# Nanobody mutations at the interface with a Brassica protein

The target is a reverse transcriptase zinc-binding domain-containing protein from Brassica.

Target sequence, possibly a single domain: MCLLCNSTSESRDHLYFDCPFSWGIWSVLASRCDLNPERDWSRVMNQLLGLNHGSPKGHLTILCWQACLYWVWSERNARLHRDVFRSSDALICRIDRQIRDKILSFRETNPTVSSVMMLQWLP

Starting nanobody, numbered sequentially along the chain: QVQLQESGGGLVQAGGSLRLSCAASGRTLIIFEIGWFRQAPGKEREFVAAVMWFFGPTYNADSVKGRFTISRDNAKNTVSLQMNSLKPEDTAVYYCAANLGIGRSESEYDYWGQGTQVTVSS

Computed backbone of the complex, before any changes:
């Protein structure tokens, strides 16, 4: 049983894409990167592999994807092991802060990349 | 799309230390985590430790907690496994592997190195 939605057996595709909780998070984050997200593990992997990883937008998209994977997994584990619950909006807020912090970490070494990523990320 | 190469294996006496290295090349930005597995003769491959590529913590199997430390250097696209207080039961072929998602079973890892032999003599 999926701990995030309580409606379907847990699998990798369900945990990240079929589950309304997880999909809600990824779809919001992907739209901020101008990505029209696929809803299947293999298709999303192909989509991400097809990005220009050297570009600021491509790099930002990958960072955003990895943050999403981590925080969805963290929420599932919090519910499983600690009986602690966070909303999808709370996770989006945490991811937003983490992404902003990561973009700013590039400011000293790659100021142009940092600026382009931040312009893409901000509303 | 990711290639992995282990190095640093060898022969060491019990109580000694070794540092394994895993060099990643190719489209390394898609890596979510790098893990180390080991396989002793006649045994199934078992999880040893993992580190998330950009965010988050490290994880160690119970059998190596306190003795092994995994670390990453994203600028060099490498992951290292510092193995201290080695025991004969740590003797195995050690593999690094890349996971594009979350999971610790062998089946969750998509890319594998060729392995490096670690032999701990008593």
């Amino acid at each position: 049983m999926c701990l995030l939605c309580n409606s379907t057996s847990e699998s990798r595709d369900h945990l990240y894409f079929d589950c309304p909780f997880s999909w809600g998070i990824w779809s919001v984050l992907a739209s901020r990167c101008d990505l029209n997200p696929e809803r299947d593990w293999s298709r999303v992997m192909n989509q991400l592999l097809g990005l220009n990883h050297g570009s600021p937008k491509g790099h930002l998209t990958i960072l955003c994807w990895q943050a999403c994977l981590y925080w969805v997994w963290s929420e599932r584990n919090a519910r499983l092991h600690r009986d602690v619950f966070r909303s999808s909006d709370a996770l989006i807020c945490r991811i937003d802060r983490q992404i902003r912090d990561k973009i700013l970490s590039f400011r000293e070494t790659n100021p142009t990349v940092s600026s382009v990523m931040m312009l893409q990320w901000l509303p | 799309q990711v290639q992995l190469q282990e190095s640093g294996g060898g022969l060491v006496q019990a109580g000694g230390s070794l540092r394994l290295s895993c060099a990643a090349s190719g489209r390394t930005l898609i890596i979510f985590e790098i893990g180390w597995f080991r396989q002793a003769p006649g045994k199934e491959r078992e999880f040893v430790a993992a580190v998330m590529w950009f965010f988050g913590p490290t994880y160690n199997a119970d059998s190596v907690k306190g003795r092994f430390t995994i670390s990453r250097d994203n600028a060099k696209n490498t992951v290292s496994l510092q193995m201290n207080s080695l025991k004969p039961e740590d003797t195995a072929v050690y593999y690094c592997a890349a996971n594009l998602g979350i999971g610790r079973s062998e089946s969750e890892y998509d890319y594998w190195g060729q392995g490096t032999q670690v032999t701990v003599s008593s």

Every structure here, and every gain, loss or tie, is a computed estimate rather than a measurement.

## 1. F55D

F55D is predicted to be strongly beneficial and becomes the reference. In the binder's CDR2, F55 lies against target L63, Q66, A67 and Q98, whereas the small, charged aspartate makes no lasting contact. Binder F54 now reaches target A67 and Q98, so the two rings may have been competing for one surface.

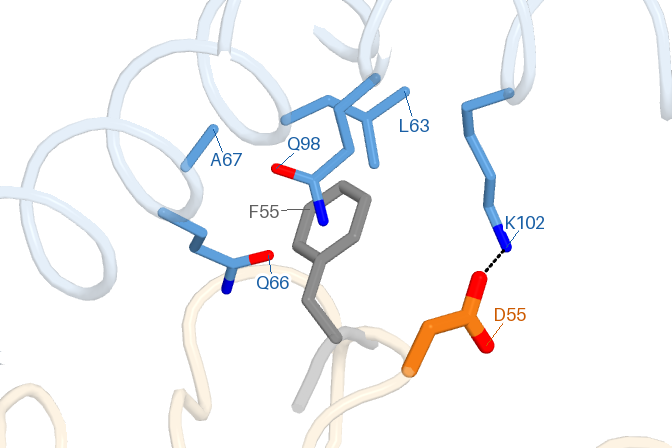
F55D beside target L63, Q66, A67, Q98 and K102, with the old side chain gray, the new orange and the target blue. The close-ups each come from a single predicted structure, whose polar contacts are dashed; only those that persist from model to model count as bonds in the text.

## 2. D55F+P57I

D55F+P57I ranks far worse and is dropped. In the reference's CDR2, D55 makes no stable contact and P57 grazes target Y70; the candidate cannot be placed reliably. Since the starting design docks with F55, suspicion falls on losing the proline, which may shape the loop.

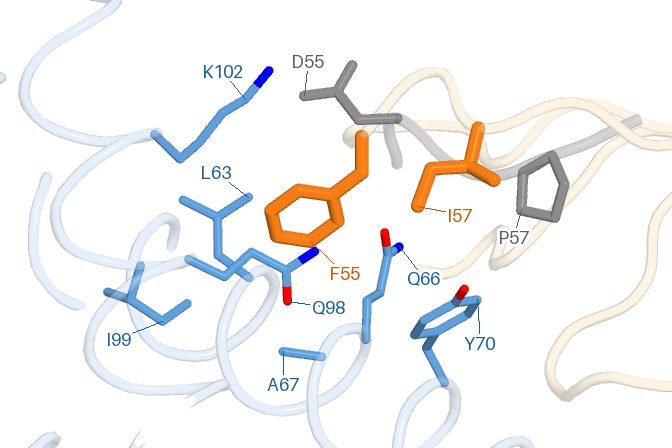
D55F+P57I near target L63, Q66, Y70 and Q98.

## 3. I102P

I102P, in CDR3, is expected to hurt, so the reference stays. The isoleucine touches target W73, and proline adds target Y16 and L69, while binder Y59 loses its touch on W73. These contacts do not clearly explain the decline.

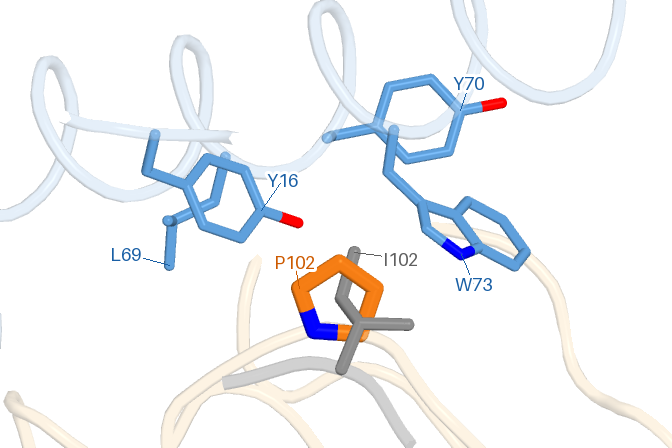
I102P with target Y16, L69, Y70 and W73.

## 4. R27K+F54N

R27K+F54N ranks higher and becomes the reference. In CDR1, lysine keeps arginine's hydrogen bond to the target L49 backbone and still rests on H53, but gives up the bonds to L51 and H53. In CDR2, polar N54 abandons the ring's packing on target L63, Q66 and A67 and only brushes Q98. The binder's I30 backbone gains a hydrogen bond to target Q66, which may offset these losses, but neither mutation can be credited alone.

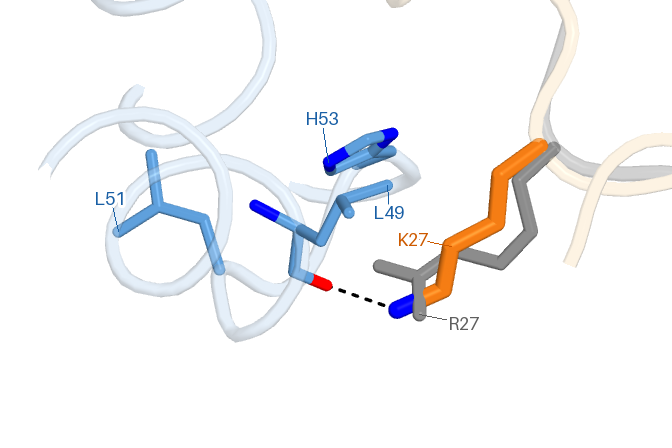
R27K with target L49, L51 and H53.

## 5. L29F+Y59M

L29F+Y59M is predicted to be strongly deleterious and is discarded. In CDR1, F29 keeps target I62 and the backbone bond to Q66, but trades H59 for H53. Binder K27 loses target H53, and binder I30 loses L48 and I62, suggesting that the ring displaces its neighbors. In CDR2, M59 also gives up tyrosine's faint contact with target W73.

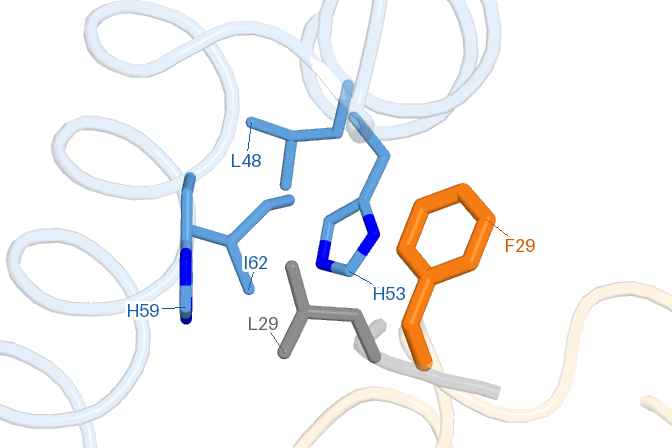
L29F among target L48, H53, H59 and I62.

## 6. I30H

I30H ranks far lower, with no dependable docking, and the reference stands. In CDR1, I30 nestles against target L48, L49 and I62 while its backbone bonds to Q66. A flat, polar histidine probably suits this aliphatic patch poorly.

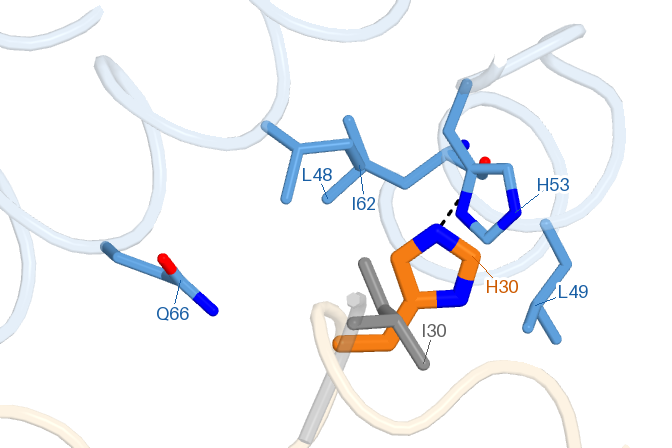
I30H near target L48, L49, I62 and Q66.

## 7. M52S+Y59F

M52S+Y59F is expected to hurt badly and is not kept. In CDR2, flexible, nonpolar M52 lies against target Y70 and W73, which the short serine fails to reach. Binder F59 loses tyrosine's marginal touch on W73. The methionine seems the greater loss, although the pair does not isolate it.

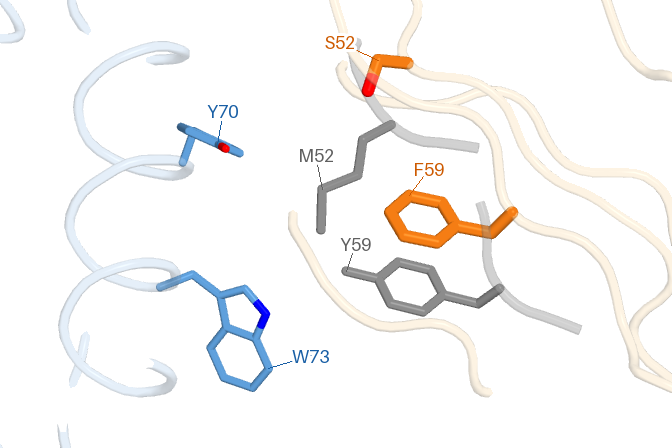
M52S+Y59F beside target Y70 and W73.

## 8. K27V+I30Y

K27V+I30Y ranks much worse and is set aside, its placement on the target uncertain. Valine cannot supply binder K27's side-chain hydrogen bond to the target L49 backbone. Tyrosine, like histidine earlier, puts a polar ring where binder I30 meets target L48, L49 and I62. Either change could be responsible.

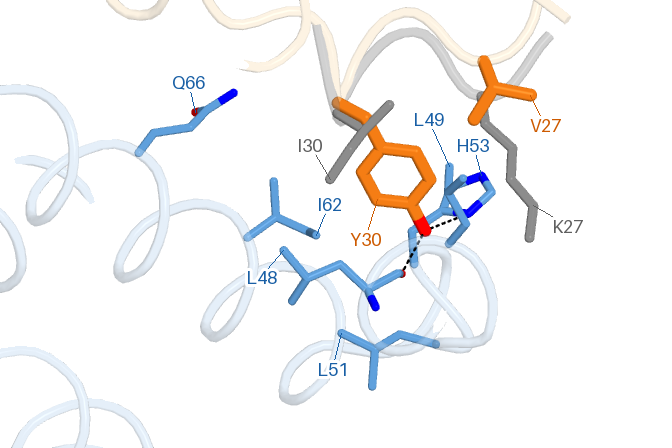
K27V+I30Y near target L48, L49, H53 and I62.

## 9. L29W+Y111M

For L29W+Y111M the prediction is strongly deleterious, leaving the reference unchanged. Like phenylalanine, binder W29 swaps target H59 for H53. Binder K27 again loses H53, and I30 loses both target I62 and its bond to Q66. In CDR3, M111 drops a weak contact with target L49. A new salt bridge from binder D110 to target R12 and a hydrogen bond from binder N54 to Q66 do not compensate. The repeated pattern suggests that rings crowd position 29.

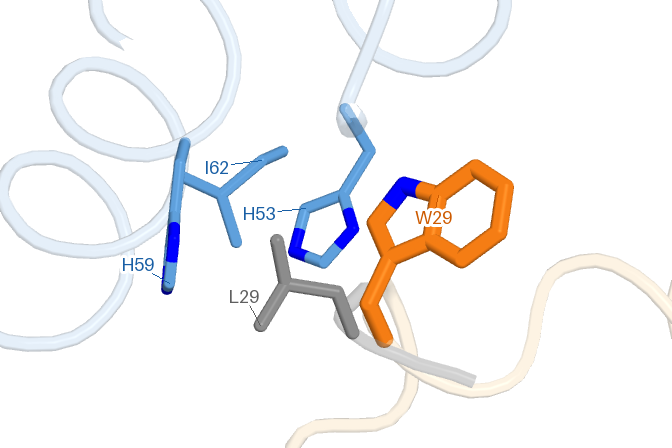
L29W with target H53, H59 and I62.

## 10. L100M+E108Y

L100M+E108Y is predicted to be neutral and is not adopted. In CDR3, M100 keeps leucine's nonpolar contact with target M45 and extends to L49. Binder Y108 leans on target R12, which glutamate scarcely reaches. The extra packing brings no evident net benefit.

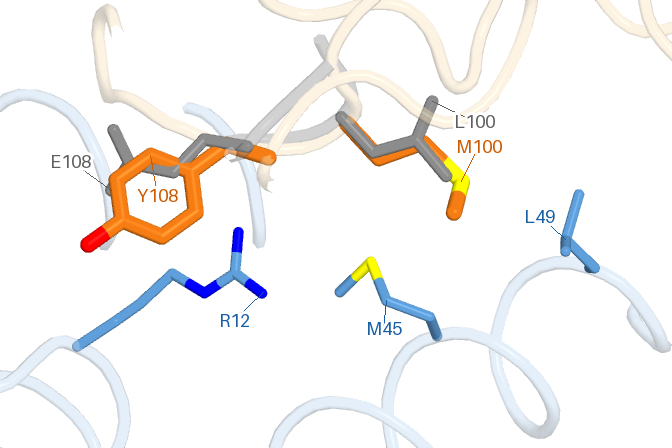
L100M+E108Y with target R12, M45 and L49.

## 11. I31V+F32L

I31V+F32L ranks about level with the reference, which is retained. In CDR1, V31 only skims target Q66, where I31 forms a backbone hydrogen bond. Binder L32 keeps target Q66 and L69 but loses Y70. Binder P57 now meets Y70, perhaps making up for the missing ring.

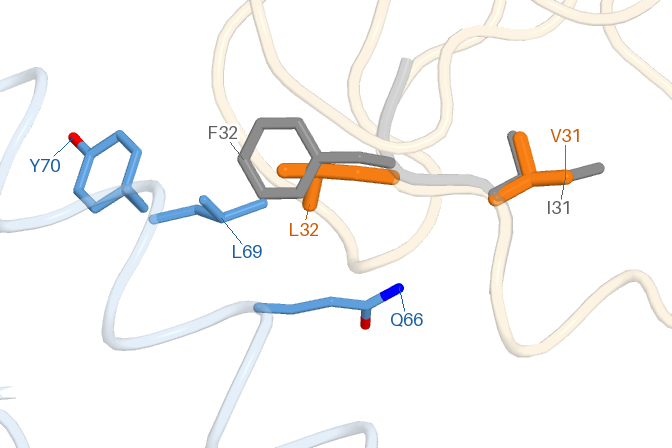
I31V+F32L beside target Q66, L69 and Y70.

## 12. K27R+E106A

K27R+E106A is expected to make little difference and is not carried forward. Binder R27 keeps the bond to the target L49 backbone and restores those to L51 and H53. In CDR3, neither E106 nor A106 engages the target consistently. Either long, basic side chain appears adequate at position 27.

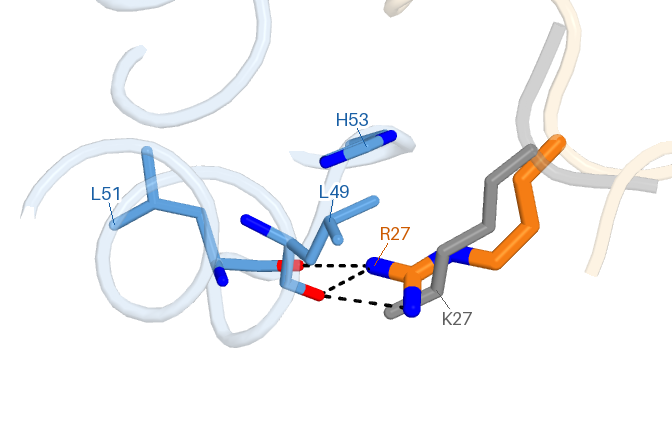
K27R with target L49, L51 and H53.

## 13. G101V+Y111V

G101V+Y111V ranks far lower and is rejected; no trustworthy complex emerges. In the reference's CDR3, G101 sits lightly against target W41 and L69, and Y111 grazes L49. Valine may be too bulky or too restrictive to replace glycine, but the loss of the tyrosine could also matter.

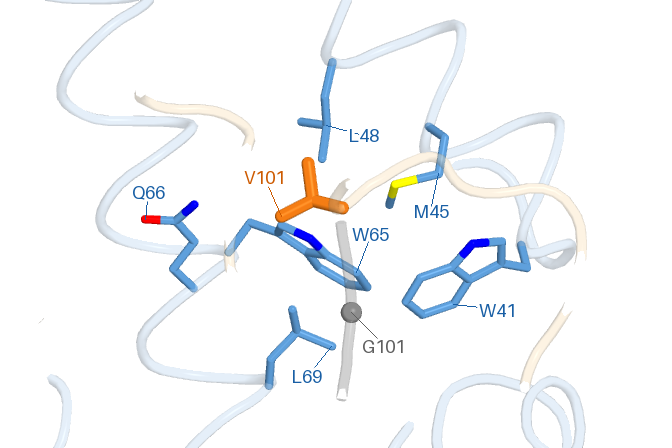
G101V, laid onto the earlier design's pose, near target W41, M45, W65 and L69.

## 14. D55F+I102P

D55F+I102P is predicted to be beneficial and becomes the reference. Where aspartate has no lasting contact, binder F55 packs against target L63, Q98 and K102. Binder P102 keeps target W73 and adds L69. Binder N54 gains target L63 and a hydrogen bond to Q66, although binder I30 lets go of L48 and I62.

Both mutations appeared in lower-ranking candidates while binder position 54 was phenylalanine. The smaller N54 may now leave room for F55, but the pair's separate contributions are unknown.

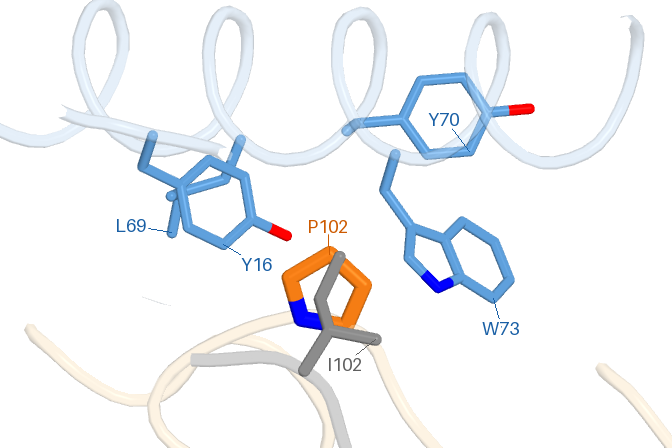
I102P beside target Y16, L69, Y70 and W73.

## 15. F32I+P102I

F32I+P102I is expected to hurt considerably, so the reference holds. Binder I32 keeps target Q66 and L69 but loses Y70, which binder I102 picks up alongside L69 and W73. CDR1 loosens: K27 stops packing on target L49, L29 leaves I62, and I30 loses its bond to Q66. Leucine at 32 also lost Y70 in a neutral candidate, so that contact alone is an unlikely explanation. Isoleucine's branching near the backbone or the loss of proline may contribute.

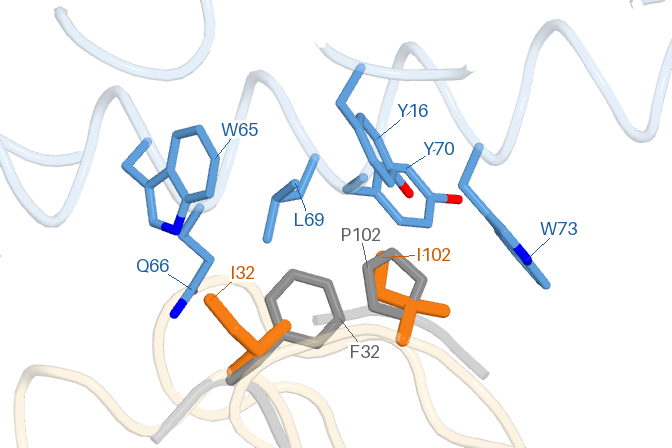
F32I+P102I among target Q66, L69, Y70 and W73.

## What the target wants from a binder

The best design is candidate 14, which ranks far better than the start. It carries R27K+F54N+I102P, with F55 restored.

Final sequence: QVQLQESGGGLVQAGGSLRLSCAASGKTLIIFEIGWFRQAPGKEREFVAAVMWNFGPTYNADSVKGRFTISRDNAKNTVSLQMNSLKPEDTAVYYCAANLGPGRSESEYDYWGQGTQVTVSS

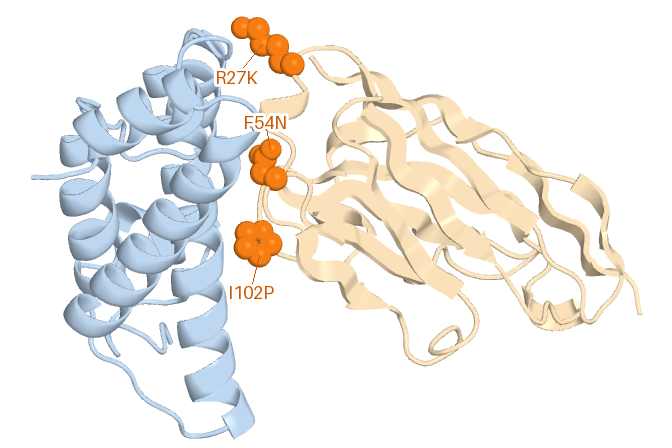
The final complex, with the target pale blue, the binder pale orange and side chains that differ from the start as orange spheres.

The predictions favor a CDR1 whose backbone at positions 29 to 31 hydrogen-bonds to target Q66. They favor lysine or arginine at binder position 27, reaching the target L49 backbone, and aliphatic side chains at 29 and 30, facing target H59, I62 and L49. Binder position 32 covers target Q66 and L69 with phenylalanine, and leucine appears tolerable.

In CDR2, the favored arrangement has M52 against target Y70 and a single ring across positions 54 and 55, best as N54 with F55 on target L63, Q98 and K102. In CDR3, leucine or methionine at 100 covers target M45. Binder P102 meets target L69 and W73, but is favored only alongside N54 and F55 among the combinations tried.

The predictions argue against rings at binder positions 29 and 30 and against adjacent phenylalanines at 54 and 55. With less certainty, because the mutations came in pairs, they discourage shortening M52, placing isoleucine at 32, or replacing P57 or G101.